An antibody Fv against a Rhodobacterales glycosyltransferase

The surface this binder covers is mostly helical, with nonpolar side chains flanked by charged ones and by short stretches of loop. It belongs to a glycosyltransferase family 4 protein from Rhodobacterales, and the sequence used may be just one domain. All structures are computed, and each mutation's effect is inferred from those models rather than measured.

Target sequence: ETALKLMSVGRLVEKTGFDRLIAAMALLPQDLDWHWTHIGGGGLSDLLQDMAEDAGIAQRITWRGACDQPEVIAAMRASDLFVLPSRVAADGDRDGLPNVLMEAASQLLPILSTPVSAIPEFIDSGTHGLLSKDDPKALAEAILSLAHNPKMAQDMAEAALLRLRRDFGMDPGIAQLVTRLDTMLQGS

Starting Fv: VH: EVQLVESGGGLVQPKGSLKLSCAASGFFFDLYSMNWVRQAPGKGLEWVARIEPESEDYATYYADSVKDRFTISRDDSQSMLYLQMNNLKTEDTAMYYCVREFLTREGEELVTFFSFWGQGTLVTVSA VL: DIQMTQSTSSLSASLGDRVTISCRASQDISKYLNWYQQKPDGTVKVLIYYASNLKSGVPSRFSGSGSGTDYSLTISNLEQEDIATYFCQQTYSLPPTFGGGTKLEIK

Backbone model:
Amino acid sequence: ETALKLMSVGRLVEKTGFDRLIAAMALLPQDLDWHWTHIGGGGLSDLLQDMAEDAGIAQRITWRGACDQPEVIAAMRASDLFVLPSRVAADGDRDGLPNVLMEAASQLLPILSTPVSAIPEFIDSGTHGLLSKDDPKALAEAILSLAHNPKMAQDMAEAALLRLRRDFGMDPGIAQLVTRLDTMLQGS
Amino acid sequence: EVQLVESGGGLVQPKGSLKLSCAASGFFFDLYSMNWVRQAPGKGLEWVARIEPESEDYATYYADSVKDRFTISRDDSQSMLYLQMNNLKTEDTAMYYCVREFLTREGEELVTFFSFWGQGTLVTVSA
Amino acid sequence: DIQMTQSTSSLSASLGDRVTISCRASQDISKYLNWYQQKPDGTVKVLIYYASNLKSGVPSRFSGSGSGTDYSLTISNLEQEDIATYFCQQTYSLPPTFGGGTKLEIK
Repeated sequence: ETALKLMSVGRLVEKTGFDRLIAAMALLPQDLDWHWTHIGGGGLSDLLQDMAEDAGIAQRITWRGACDQPEVIAAMRASDLFVLPSRVAADGDRDGLPNVLMEAASQLLPILSTPVSAIPEFIDSGTHGLLSKDDPKALAEAILSLAHNPKMAQDMAEAALLRLRRDFGMDPGIAQLVTRLDTMLQGS
Repeated sequence: EVQLVESGGGLVQPKGSLKLSCAASGFFFDLYSMNWVRQAPGKGLEWVARIEPESEDYATYYADSVKDRFTISRDDSQSMLYLQMNNLKTEDTAMYYCVREFLTREGEELVTFFSFWGQGTLVTVSA
Repeated sequence: DIQMTQSTSSLSASLGDRVTISCRASQDISKYLNWYQQKPDGTVKVLIYYASNLKSGVPSRFSGSGSGTDYSLTISNLEQEDIATYFCQQTYSLPPTFGGGTKLEIK
């Protein structure tokens, strides 16, 4: 009934795969109502925006540039699906998972990602989110599956949060994010 | 800006060989199916060959008129498209265009069209 | 192979005219039909895809229609810059084949 609100966070460089995501969004059915918000910038920003214009979907994308963590968390709370189409392991944290995946899980935001590097250590595909190949057709099919199955998406988001609390709760940054979510849910 | 720049055309005798190149820039080359289309002098357009991206295992397709004589290939790291032409015939004389194919969805259908065309390189096959 | 026929090879019209260019396929191509413009300097661009969808950046005076075997491109309010050769193309099956082209000239 309302538009599917996708969001993503990451640098706009070759290895983060947002070119694949633009191509995937162009393959979605015309009658699917969606909007995509991207947080982050990088050397490929202009080229990616040109690609979106060439594909005829530029008006459905909001490019927000760099944001601090509270702004990222607020955007996640306003969204229906988090997409991280990484083609290489995120190396922002040598000890494990990309922090942005843990942030999305902490906010009960369903996750679509790729099976690179440490991501499969947190996400079992079909249980905690979906892991898709990084090619445009596969990403488009995964997005469509999640759009048509909101109960499954929510169940996976709940499983991801549970796993985050149970298996990663000793990390002080993760504990703080989980505490903020609990406060917001109780105070709403 | 999208650019496709063909090179390697020229005059060649029948049964000779020639390799065409196409330098691509201004877009994410490795995501697109790429094609060669030719136009004989005073004639219409004829599709020659297609190569798919890596996600489709670089599958190749050829017009019957060139099959087994021409080989399409690509180098995604350099954003280059190639056409190796062997055993050339006078009927291969044409302007050869490097062409980017676009895939999109219209309703339930996946549709394609040739979204960007280079300026072409002329191949002349004559005795 | 699917043959594409543009029965009119050359067409003259006046500025401001409405012009229709026809294209017929040798079999049903289910609207998998594109239109291309080739300017006199040889540059080619797509105008219409999937029979009736206008490519972004193409003037709204261009429109496409048709189904089955019969398709047309219409240019309303003809302008000087529309001097070109127009090709239809089917993408229903390999090989993708083109019509023979219709050369448009302004009187």

Numbering is sequential along each chain. Binder residues are marked VH or VL, and unmarked residues are the target's. At the start, VH F28 in CDR-H1 lies against D19, L44, L47, L48 and M51, while VH D30 pairs with R20. CDR-H2 reaches D135 and K137. CDR-H3 runs along A26 to Q30 and also meets D54 and A55, with VL K55 joining it at D54. Each trial makes one mutation in the running best and is judged against it.

Introduce VH L31M and what you get is a large decline in predicted binding. This CDR-H1 leucine rests against D19, R20 and P136, and methionine reaches the same residues, so the contacts do not explain the loss. A compact, branched side chain may fit here better than a longer, flexible one. Leucine stays.

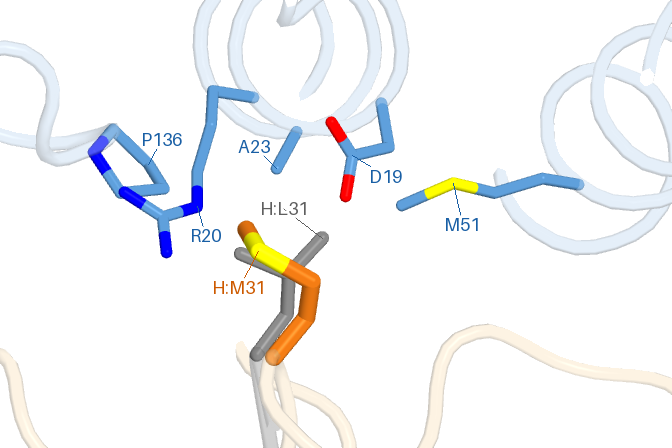
VH L31M near target D19, R20, A23, M51 and P136, with the old side chain gray, the new one orange and target residues blue. Throughout, dashed lines are the polar contacts of just the one model drawn; the text counts only contacts that most of the models share.

For VH G26R, the predicted outcome is a gain of affinity. The CDR-H1 glycine only grazes L47, whereas arginine brushes both L47 and D50. No salt bridge is modelled, but a long, positive side chain near the acidic D50 plausibly adds some attraction. The design with VH R26 becomes the running best.

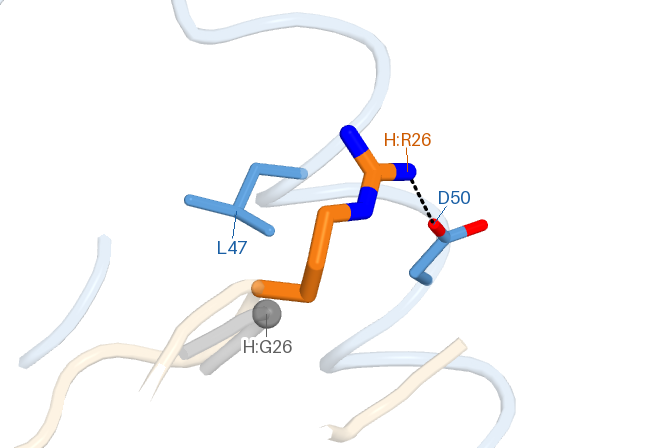
VH G26R with target L47 and D50.

Consider VH R26V, which is predicted to worsen binding sharply. Arginine's light touch on L47 and D50 disappears, and valine makes no lasting contact with the target. The drop is large for so little lost contact. Valine lacks arginine's reach and charge, and its branching next to the backbone may also strain a position that began as glycine. Arginine is kept.

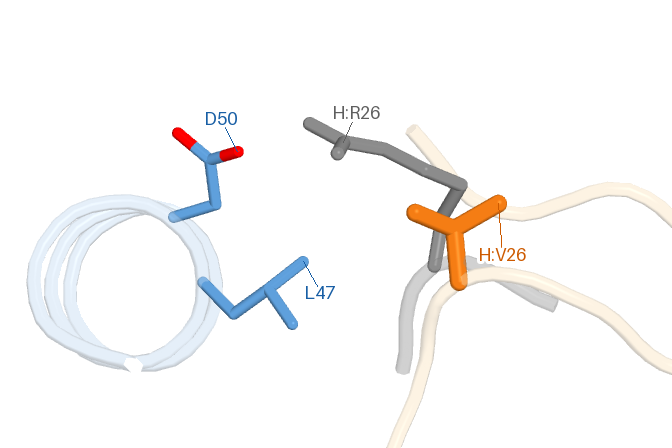
VH R26V with target L47 and D50.

Introduce VH L31R and modelled binding falls steeply. Leucine's packing against D19, R20 and P136 gives way to a complex that cannot be placed with confidence, so there are no new contacts to interpret. Arginine might in principle pair with D19, but it is much longer than leucine and would bring a positive charge close to R20. The mutation is dropped.

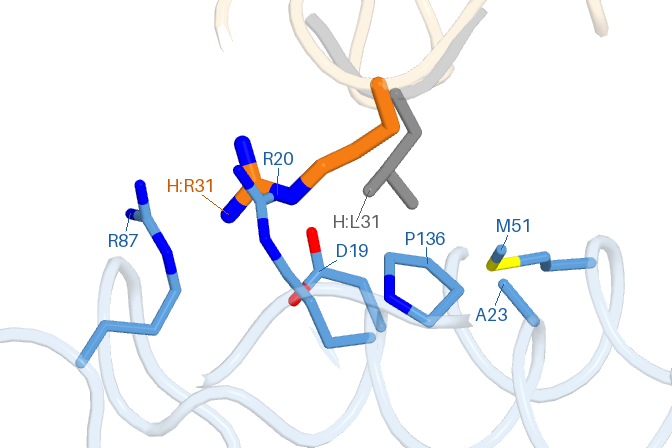
VH L31R laid onto the earlier design's pose, with target D19, R20, A23, M51, R87 and P136.

With VH T104L, the predicted outcome is a large loss of affinity. The CDR-H3 threonine hydrogen bonds to the backbone of A26, while leucine only skims A26 and L27. Leucine has no hydroxyl to offer, and its extra bulk finds no real packing in exchange. This spot appears to suit a small polar side chain, and threonine remains.

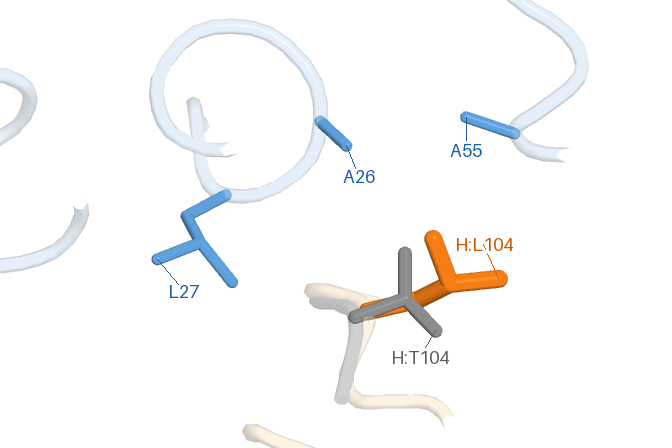
VH T104L with target A26, L27 and A55.

Consider VH L31D, which is expected to weaken binding. Aspartate still lies against D19 and forms a salt bridge with R20, but it gives up leucine's contact with P136 and sets its negative charge beside that of D19. Repulsion and lost nonpolar packing probably outweigh the new ion pair. The running best keeps leucine.

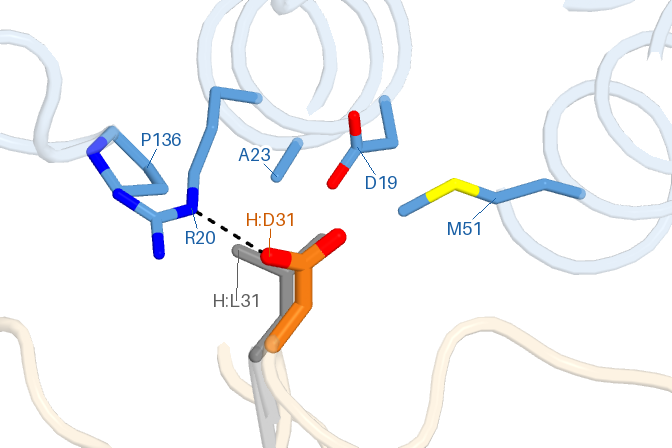
VH L31D with target D19, R20, A23, M51 and P136.

Introduce VH Y32D and the model gives a large decline in binding. This CDR-H1 tyrosine makes only glancing contact with M51, and aspartate has no stable contact at all. That alone hardly accounts for the result. The ring may support the neighbouring binder loops, and an added negative charge may be unwelcome near a helix carrying D50, E53 and D54. Tyrosine is retained.

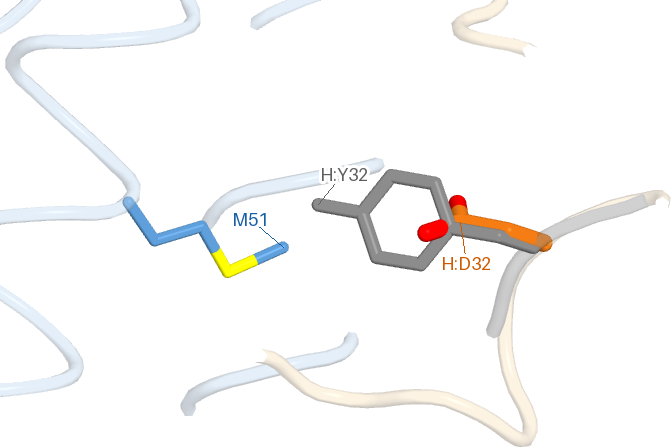
VH Y32D with target M51.

For VH L31F, the prediction is a large loss of affinity. The leucine packed against D19, R20 and P136 is replaced by a rigid ring, and the model no longer settles on a reliable binding arrangement. Being nonpolar is evidently not enough. Methionine, arginine and phenylalanine all extend further than leucine and all bring large losses, while the smaller aspartate costs less, which suggests a space with little room to spare. Leucine stays.

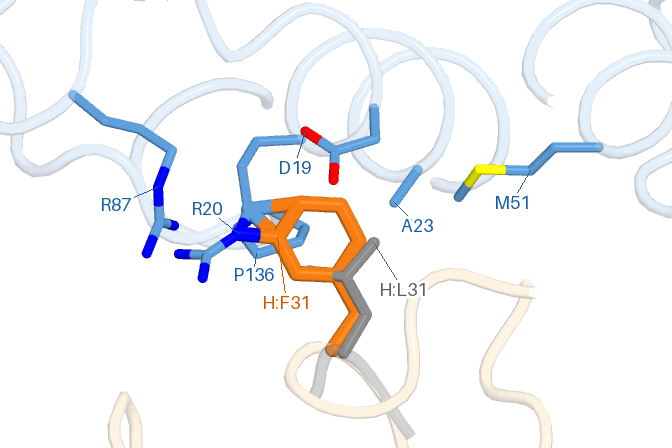
VH L31F with target D19, R20, A23, M51, R87 and P136.

Consider VH R105L, which worsens predicted binding. The CDR-H3 arginine lies along L27 and P29 and hydrogen bonds to the backbone of L27. Leucine packs against L27, L28 and P29 and bonds to Q30 through its own backbone, but the bond to L27 is gone. Arginine likely suits this loop because it combines a long aliphatic stem with a hydrogen-bonding tip. It remains in the running best.

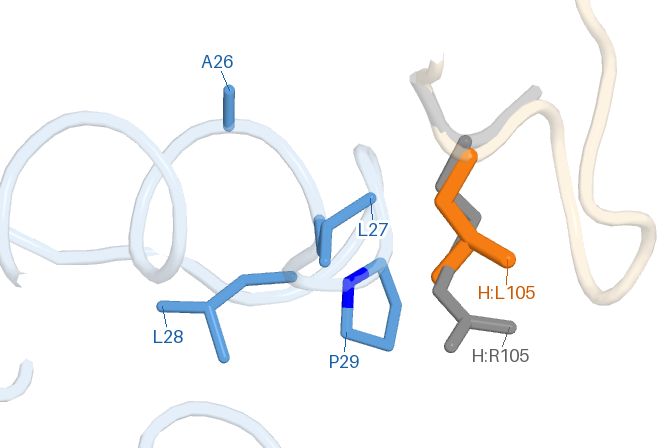
VH R105L with target A26, L27, L28 and P29.

Introduce VH E106P and what you get is an improvement in predicted binding. This CDR-H3 glutamate hydrogen bonds to Q30 in the starting design, but only brushes it in the running best, and proline does the same. The contacts therefore offer no explanation. Proline may stiffen the loop in a useful shape, or removing a negative charge may help against this rather acidic surface. VH P106 joins VH R26 in the new running best.

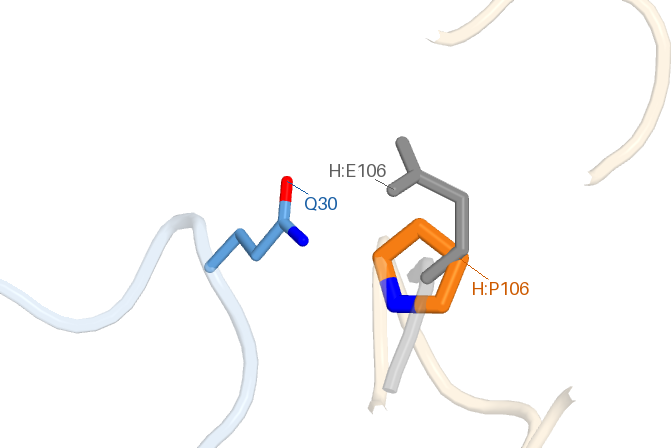
VH E106P with target Q30.

For VL Y49G, the predicted outcome is a loss of affinity. This framework tyrosine hydrogen bonds to Q30, which glycine cannot reach. The bond from VH T104 to the A26 backbone and the salt bridge from VL K55 to D54 also disappear. Those wider losses suggest that the ring braces nearby parts of the Fv as well as touching the target. Tyrosine is kept.

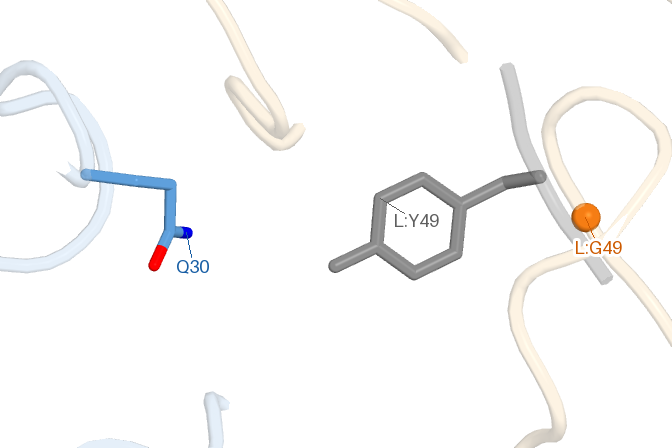
VL Y49G with target Q30.

Consider VH L103F, which is expected to weaken binding greatly. The CDR-H3 leucine sits firmly against L27, whereas phenylalanine makes only marginal contact with it despite being larger. The flat ring presumably cannot settle where the branched side chain does. The mutation is not carried forward.

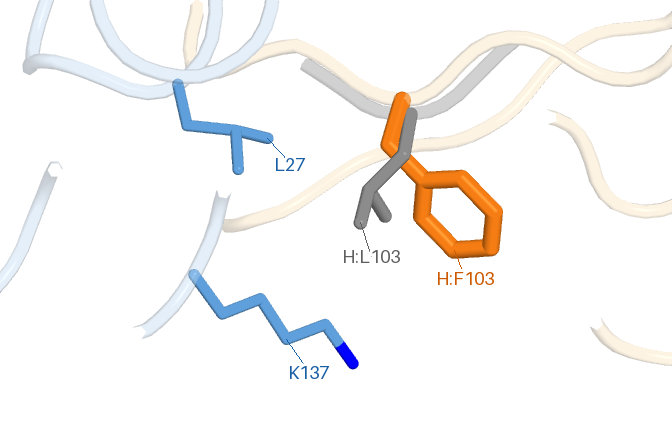
VH L103F with target L27 and K137.

Introduce VH R100M and computed binding declines. The CDR-H3 arginine forms a salt bridge with D54, while methionine, long but uncharged, keeps no consistent contact with the target. The VL K55 salt bridge to D54 is lost too, so the cost may reflect a loosening of the whole charged cluster. Arginine stays.

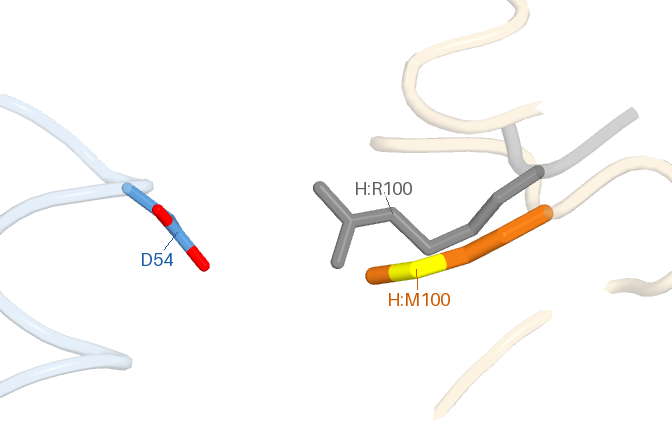
VH R100M with target D54.

With VL S56Y, the prediction is essentially no change in affinity. The CDR-L2 serine lightly touches E53, D54 and G56. Tyrosine lies against E53 and hydrogen bonds to it, but the VL K55 salt bridge to D54 is lost. The gain and the loss may roughly cancel, and the running best keeps serine.

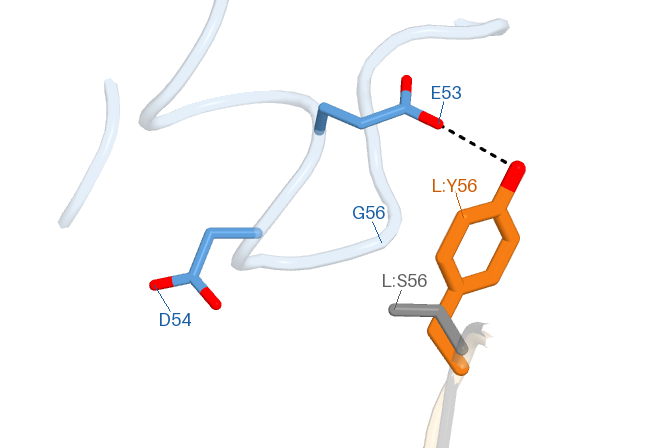
VL S56Y with target E53, D54 and G56.

Consider VH F27Y, which worsens modelled binding. The CDR-H1 phenylalanine only grazes L47, while tyrosine packs against L44 and L47, and VH D30 gains a salt bridge with R87. These added contacts do not explain a decline. The hydroxyl may be awkward to accommodate among nonpolar side chains, or it may shift the loop. Phenylalanine is retained.

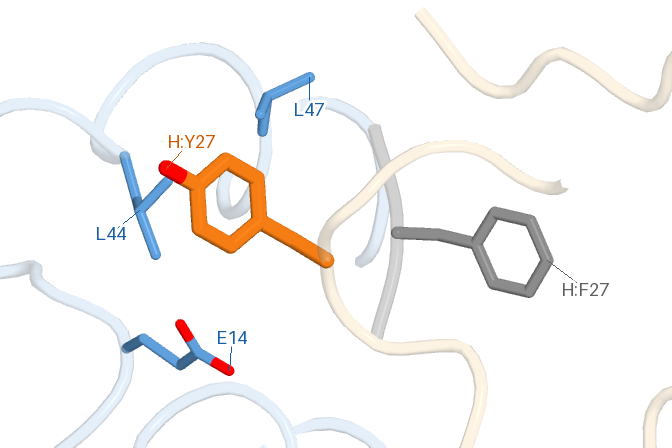
VH F27Y, with the old binder laid onto the new pose and target E14, L44 and L47 drawn.

Introduce VH F102L and there is no appreciable shift in predicted binding. The CDR-H3 phenylalanine rests on A55, whereas leucine just brushes D54, and the bond from VH T104 to the A26 backbone drops out. The contacts do not show why these losses cost so little. That bond may be dispensable in some settings, so the penalty for VH T104L could also involve leucine's bulk. The running best is unchanged.

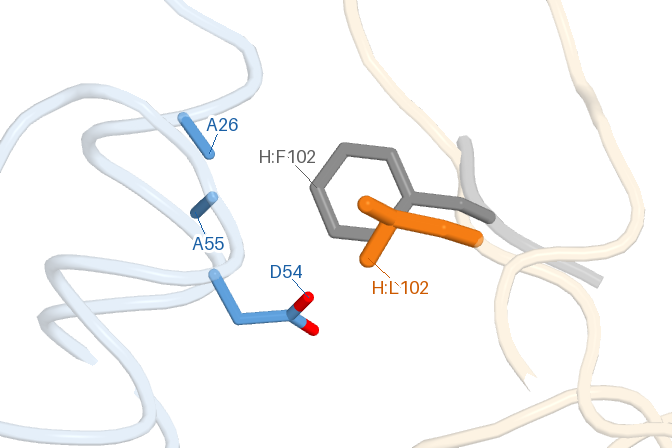
VH F102L with target A26, D54 and A55.

The best design overall carries VH G26R/E106P. It is predicted to bind better than the starting Fv, and its interface is modelled with confidence.

Final Fv: VH: EVQLVESGGGLVQPKGSLKLSCAASRFFFDLYSMNWVRQAPGKGLEWVARIEPESEDYATYYADSVKDRFTISRDDSQSMLYLQMNNLKTEDTAMYYCVREFLTRPGEELVTFFSFWGQGTLVTVSA VL: DIQMTQSTSSLSASLGDRVTISCRASQDISKYLNWYQQKPDGTVKVLIYYASNLKSGVPSRFSGSGSGTDYSLTISNLEQEDIATYFCQQTYSLPPTFGGGTKLEIK

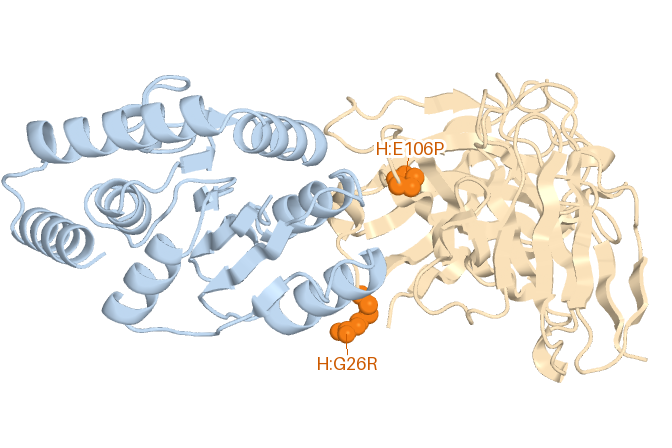
The whole final complex, with the target pale blue, the binder pale orange and the side chains that differ from the start as orange spheres.

The predictions favor closely fitted nonpolar contacts: leucine at VH 31 against D19, R20 and P136, and leucine at VH 103 against L27. They also favor positive charge facing D54, from VH R100 alongside VL K55. The stretch from A26 to Q30 appears to want hydrogen-bonding partners, supplied by VH T104, VH R105 and the ring-borne hydroxyl of VL Y49. VH F28 on the patch around L47, VH D30 at R20, VH S55 at D135 and VH E56 at K137 are present in both the starting and final models, but no trial tests them.

Both predicted gains come at lightly touching positions, with arginine at VH 26 near D50 and proline at VH 106 near Q30. VH 102 tolerates leucine and VL 56 tolerates tyrosine, without benefit. The predictions argue against longer or bulkier side chains at VH 31, 103 and 104, aspartate at VH 31 or 32, valine at VH 26 and tyrosine at VH 27. They likewise disfavor swapping the arginines at VH 100 and 105 for nonpolar residues, or removing the ring at VL 49. On this surface, the models seem to reward fit and well-placed charge more than additional contact.